How can a helical binder grip the side of a β-sheet? Strands offer shallow greasy patches interleaved with polar side chains and exposed backbone, so a partner must bury hydrocarbon without stranding hydrogen-bonding groups. That was the problem posed by a CARDB domain-containing protein from Brevibacillus.

The target sequence: MSERKHRTQIVRTTGILQNNLGVALTAHLDLVNLNNDPVEVRVQVLNWGNAVTQTNPVSTLLDITQTLLGNTRMAFNATVPASFHYEVRLSVGCNNDSEGDNVLLTTYGRTAVGGGQVVGLSVLDSQFQTVTVESCF

The starting binder, an 84-residue miniprotein: GAAALLETIEGFFQEMAADFRQPVRLAAAYGVNVRRPDRHVRRYERRGRRAYRRGTLTLAQFDRFQRRFYRLLQRAFRDYARRN

Backbone model:
């Protein structure tokens, strides 16, 4: 058995974003699985509060684990507090490394009126910072 | 005014319902038993419509619905995986 084999997990993060002046009502997460097979993902929106210095998030705004079918787009939304800092994370389940590379996430801040996109809170998949960990969810 | 804001929130609920019906259909086509998440979407639409008529529709209701919907859908996928 391959018990000596390290399992890795692709974790991507926006880093810290600020919902300045409450211009966004929600953080909208557009996720696509470009693999042919289903992939299990975890999406998180973490509330980092409004203090100048903060240890650990003050709360979790969204934490969903979901199977995405192959070649399927799926959207998620989290209400974000006005003027608070937040962070969006994507974790892909422990499978072959290439499966994580083929799961893309773009996030936008969205307004209440018609769900308009807030450009200052838009993070494209290529702008996420990638972290690899030795264990997975 | 208030009517315009409520119509905007209703637009979110309608968009959300469309956003969740398609994942339910796709999971069902894949072979997943979607009875519970499908019922949840239908129940939520009825409750959202009622809340809209009463002027009590909120984003907190949306957040709770979404969290429960995805929990039910993922459980259905995991049950499918155990069976297959």
């Amino acid at each position: 058995m391959s018990e000596r084999k390290h399992r890795t997990q692709i974790v991507r993060t926006t880093g810290i974003l600020q919902n300045n002046l409450g211009v966004a009502l929600t953080a909208h997460l557009d996720l696509v699985n470009l693999n042919n097979d289903p992939v299990e993902v975890r999406v998180q929106v973490l509330n980092w509060g409004n203090a100048v210095t903060q240890t650990n998030p003050v709360s979790t705004l969204l934490d969903i684990t979901q199977t995405l079918l192959g070649n399927t787009r799926m959207a998620f939304n989290a209400t974000v507090p006005a003027s608070f800092h937040y962070e969006v994370r994507l974790s892909v389940g422990c499978n072959n490394d290439s499966e994580g590379d083929n799961v893309l996430l773009t996030t936008y801040g969205r307004t209440a009126v018609g769900g308009g996109q807030v450009v200052g809170l838009s993070v494209l998949d290529s702008q996420f910072q990638t972290v690899t960990v030795e264990s997975c969810f | 005014g208030a009517a315009a804001l409520l119509e905007t929130i209703e637009g979110f609920f309608q968009e959300m319902a469309a956003d969740f019906r398609q994942p339910v259909r796709l999971a069902a086509a894949y072979g997943v038993n979607v009875r519970r998440p499908d019922r949840h979407v239908r129940r939520y639409e009825r409750r959202g419509r009622r809340a809209y008529r009463r002027g009590t529709l909120t984003l907190a209701q949306f957040d709770r619905f979404q969290r429960r919907f995805y929990r039910l859908l993922q459980r259905a996928f995991r049950d499918y995986a155990r069976r297959n």

All the structures and binding outcomes here were computed, and none was measured. The binder met the target with helices 1 and 3. Each mutant was built on the incumbent, the best design up to that point, and compared with it.

The first mutant combined E15->I and A27->V in helix 1 with F77->R in helix 3, and predicted binding was far weaker. Binder E15 had formed a salt bridge with target R110, A27 had grazed target L69, and F77 had rested on target T67 and L69. No reliable pose emerged, though replacing a ring with a charge beside leucine plausibly cost something.

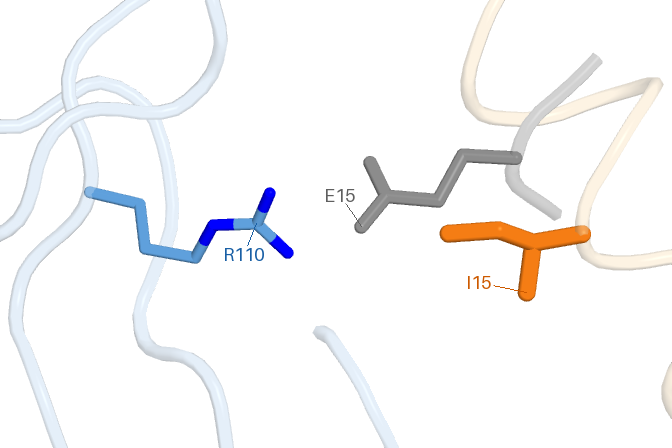
E15->I overlaid on the earlier pose near target R110, with the old side chain gray, the new one orange and target residues blue. Dashes in these pictures mark polar contacts in a single prediction; the description keeps to bonds found in a majority of the models.

E15->Q with L59->Y, in helix 3, was predicted to be neutral. Glutamine gave up the salt bridge and only brushed target R110, while tyrosine kept leucine's contact with target L25 and added T79. Either both swaps mattered little or they cancelled. The starting design stayed.

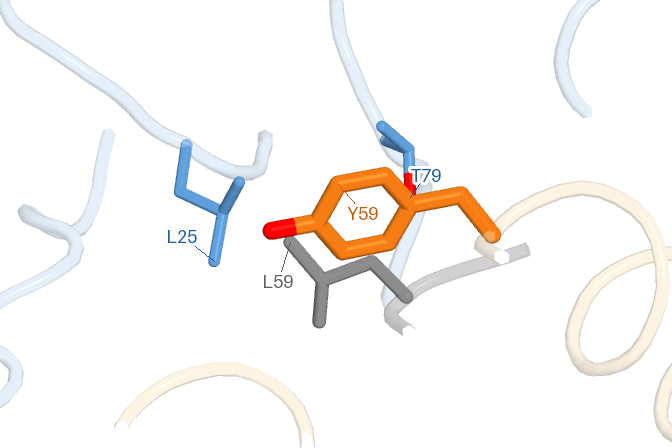
L59->Y with target L25 and T79.

Q66->R and F77->Y, both in helix 3, were expected to hurt badly. Binder Q66 had lain against target I64 and N77, hydrogen-bonding to the latter's backbone. Arginine may have been too long there, or tyrosine's hydroxyl unwelcome near target L69, but the pose was too uncertain to tell.

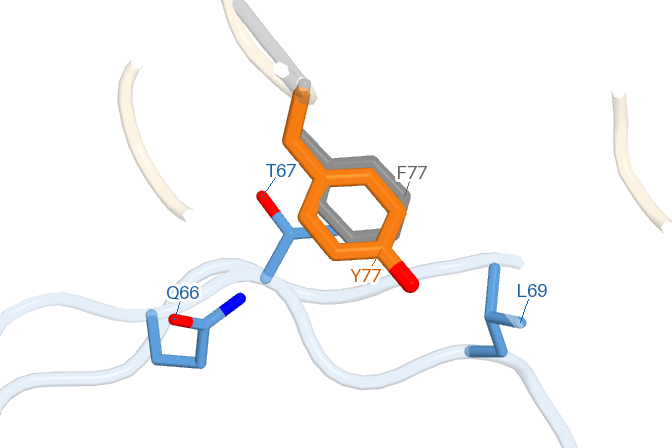
F77->Y overlaid on the earlier pose, with target Q66, T67 and L69.

R67->Q and A81->F, also in helix 3, were predicted to be beneficial. Neither original residue had held a steady contact. The glutamine skimmed target L62, D63 and I64, and the phenylalanine settled onto target P38 and T67, although binder F62 and Q66 stopped packing against target N77. Proline makes a good seat for a ring, which may explain the gain. This mutant became the incumbent.

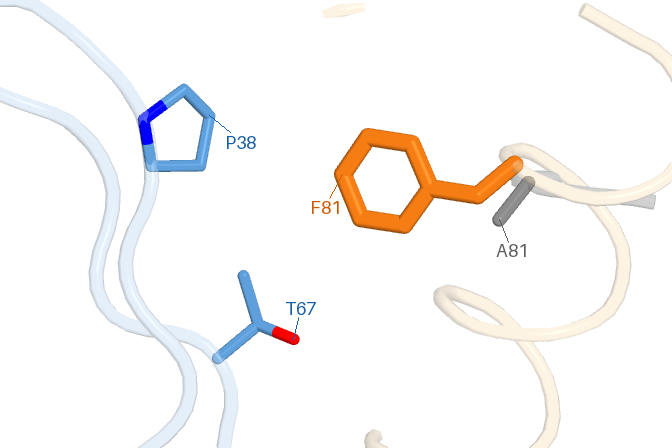
A81->F with target P38 and T67.

With Y30->R in helix 1 and Q66->M, predicted binding became much weaker. Tyrosine had covered target P38 and L69, whereas arginine reached only L69. Methionine touched target N77 but could not reproduce glutamine's hydrogen bond to its backbone. The binder shifted, and its Y70 and Q74 lost hydrogen bonds to target A75 and E40 respectively, suggesting that these anchors depended on one another.

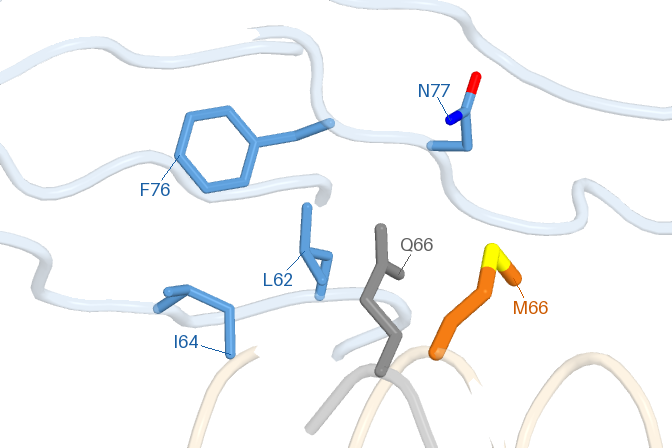
Q66->M with target L62, I64, F76 and N77.

E10->R and M16->A in helix 1, together with Q61->F in helix 3, were expected to help. None of these positions touched the target steadily before or after, so contacts offered no explanation. All three swaps were carried forward.

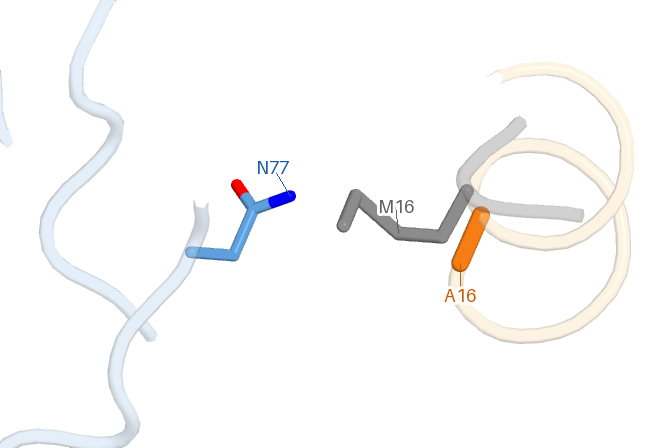
M16->A with target N77.

E15->Y and, in helix 3, Y70->N were predicted to be strongly deleterious. Position 15 traded its salt bridge for contact with target H28. Binder Y70 had spanned target I64, Q66, M74 and F76 and hydrogen-bonded to the backbone of A75. The small asparagine kept only I64 and F76, probably leaving the middle of the site underfilled.

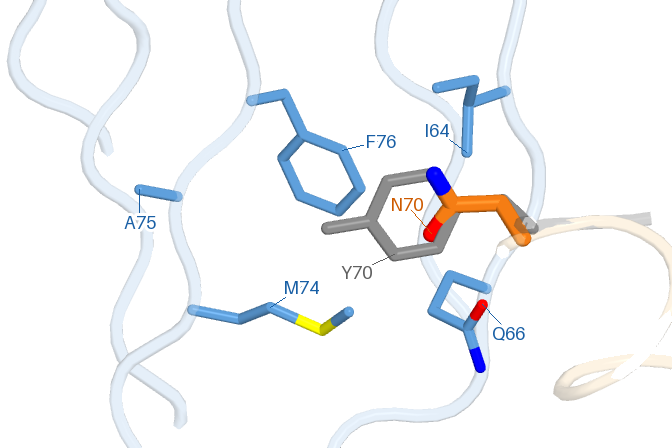
Y70->N with target I64, Q66, M74, A75 and F76.

For E15->D with F77->Q and R78->H in helix 3, predicted binding was far weaker. Aspartate preserved the bridge to target R110, which cast suspicion on the other swaps. Glutamine exchanged the ring's packing for a hydrogen bond to the backbone of target T67, and histidine lost arginine's salt bridge with target E40. Binder F81 picked up target L69, but Y30 let go of target P38.

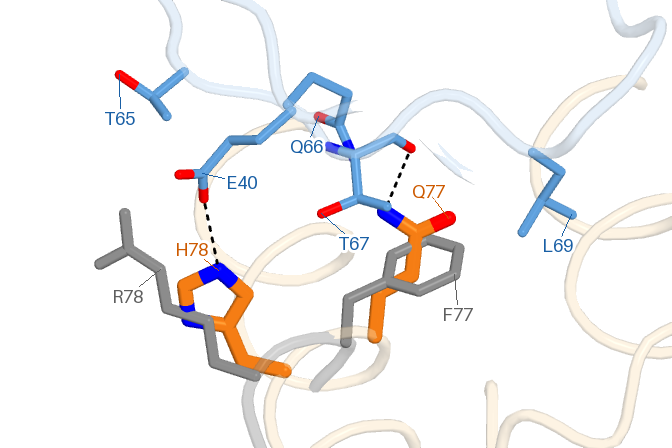
F77->Q and R78->H with target E40, T65, Q66, T67 and L69.

A27->I, Y70->F and F77->I were expected to hurt severely. The model found no convincing pose. Phenylalanine lacked the hydroxyl for bonding to target A75, and the branched isoleucines may have fitted poorly around target L69, so staying hydrophobic was apparently not enough.

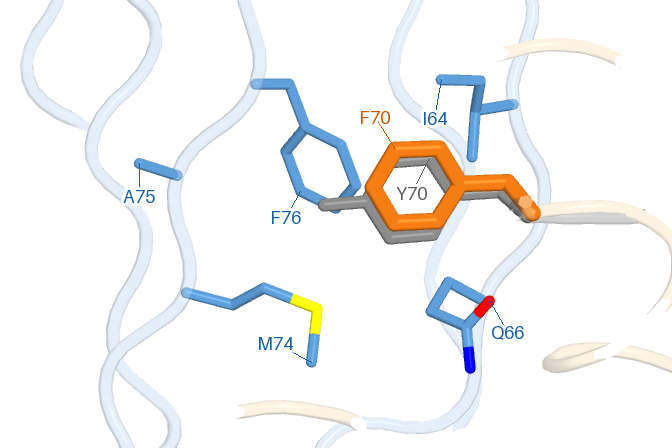
Y70->F overlaid on the earlier pose, with target I64, Q66, M74, A75 and F76.

L26->M in helix 1, with L73->M and F81->T in helix 3, was predicted to be highly deleterious. Methionine 26 leaned on target T72, which leucine had only grazed. However, methionine 73 loosened its hold on target Q66, and binder Q74 lost its hydrogen bond to that residue. Threonine left target P38 and T67 altogether, consistent with a useful role for the ring at 81.

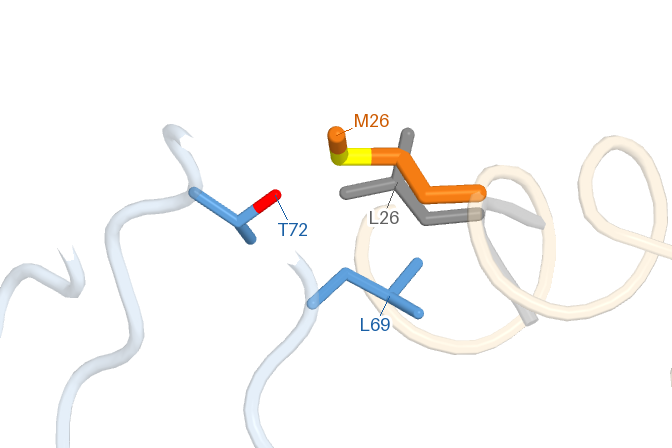
L26->M with target L69 and T72.

Q74->H and F77->A, in helix 3, gave much weaker predicted binding. Glutamine's amide, both donor and acceptor, had tied together target E40, Q66 and T67. Of those hydrogen bonds, histidine retained only the one to E40. Alanine scarcely reached target T67, and small gains elsewhere evidently did not compensate.

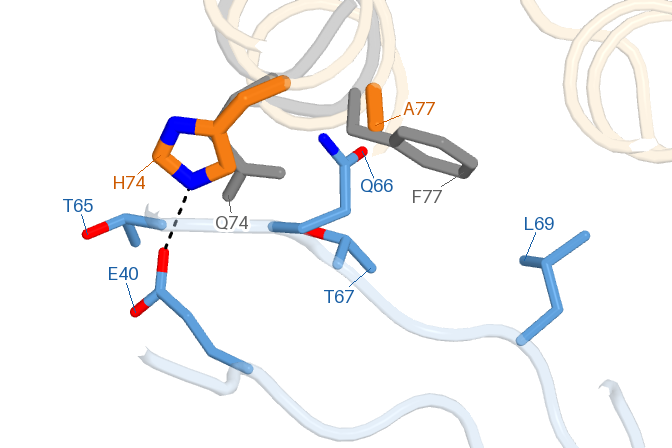
Q74->H and F77->A with target E40, T65, Q66, T67 and L69.

L26->W with R78->H was expected to hurt. Tryptophan spread over target T72 and R73, while histidine, shorter than arginine and mostly uncharged, again made no bridge to target E40. That lost charge pair seemed the likelier cause.

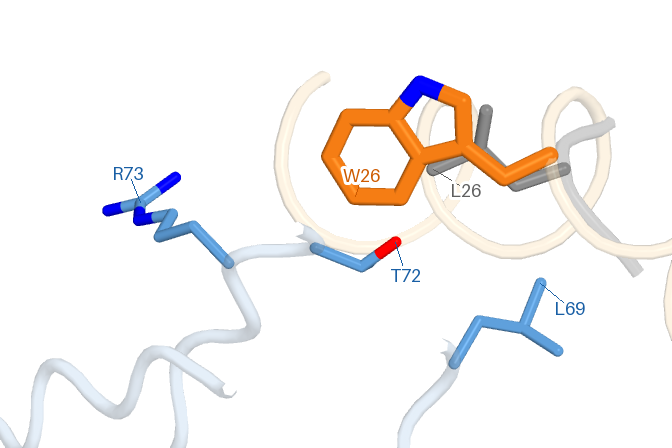
L26->W with target L69, T72 and R73.

Q66->E and Q74->E were predicted to be very deleterious, and no dependable pose remained. Glutamate has nearly glutamine's shape but cannot ordinarily donate a hydrogen bond. The swaps presumably removed donors to the target backbone and set a negative charge against target E40.

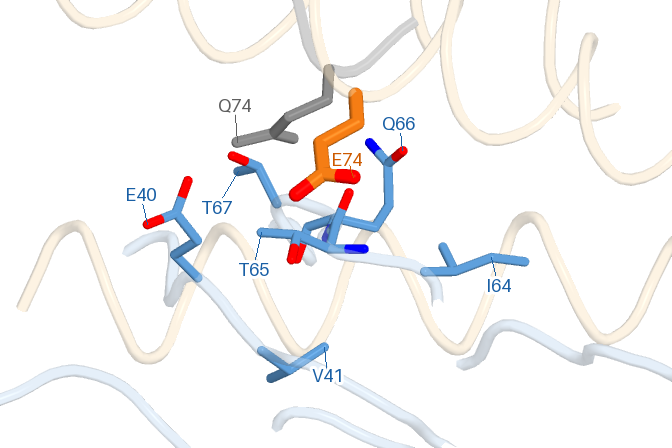
Q74->E overlaid on the earlier pose, with target E40, V41, I64, T65, Q66 and T67.

Predicted binding was weaker with Y30->K and R78->G. Lysine, like arginine earlier, kept target L69 but missed P38. Glycine abandoned the bridge to target E40 and may also have loosened the helix, as binder Q74 slipped off target T65.

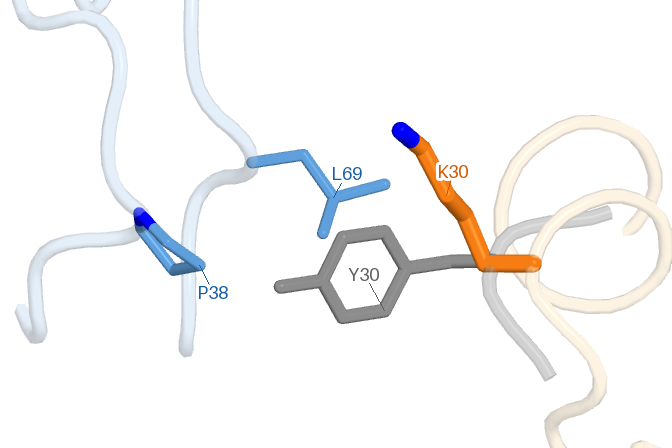
Y30->K with target P38 and L69.

E7->A and P23->N, both in helix 1, were expected to help greatly. Position 7 had no steady contact either way, and asparagine sat on target M74 as proline had. Elsewhere, binder T8 gained target G114 and Q66 recovered its packing on target N77. Proline lacks the backbone NH that a helix needs and alanine favors helices, so helix 1 may have seated better, though neither swap was tested alone. This became the incumbent.

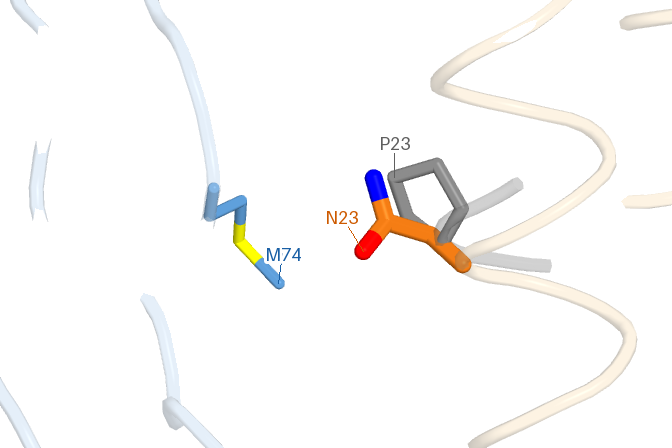
P23->N with target M74.

G1->D at the binder's N-terminus, D38->E in helix 2 and Y80->W in helix 3 were predicted to be neutral. Old and new side chains alike made no lasting contact with the target, and the incumbent stood.

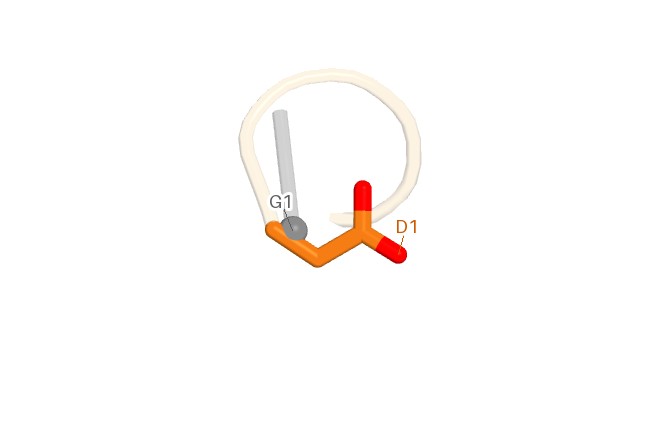
G1->D, with no target residue close enough to draw.

V41->I and A51->Q, in helix 2, left predicted binding essentially unchanged. Neither position engaged the target before or after, and the swaps were not kept.

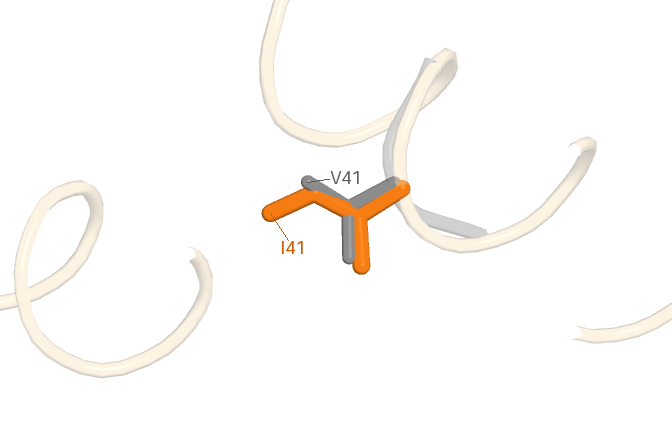
V41->I, with no target residue near enough to show.

The best design therefore carried E7->A, E10->R, M16->A, P23->N, Q61->F, R67->Q and A81->F. Its modelled interface was confident, and its predicted binding was far stronger than at the start.

Its sequence: GAAALLATIRGFFQEAAADFRQNVRLAAAYGVNVRRPDRHVRRYERRGRRAYRRGTLTLAFFDRFQQRFYRLLQRAFRDYFRRN

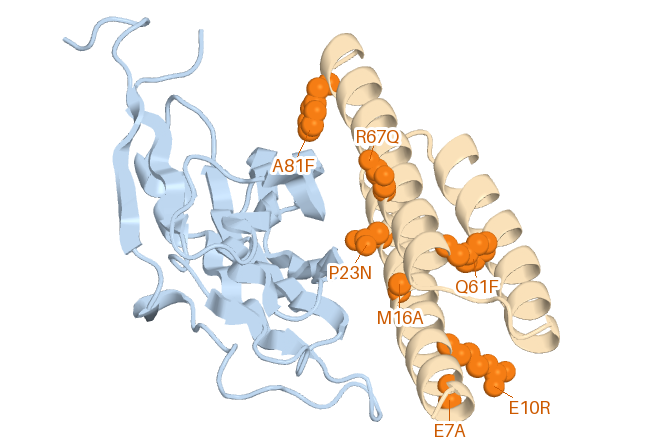
The final complex, with the target pale blue, the binder pale orange and side chains that differ from the start as orange spheres.

What did this target want? Because swaps came in groups, each preference was an inference. The predictions favored a binder with tyrosine at 70, covering the patch around target I64, M74 and F76 and bonding to the backbone, flanked by glutamines at 66 and 74 as hydrogen-bond donors. They favored aromatic rings at binder positions 30, 77 and 81 over target P38, T67 and L69, leucine at 73 against target Q66, and arginine at 78 opposite target E40. Binder T8, F12 and L59 held the region of target L25 and the A112 to G115 loop, where tyrosine was tolerated at 59 and the salt bridge from E15 looked less critical.

The predictions argued against acids at binder positions 66 and 74, against shrinking or charging the rings, and possibly against proline at 23. Even conservative replacements deserved caution at 70 and 77, since every mutant that altered either had far weaker predicted binding.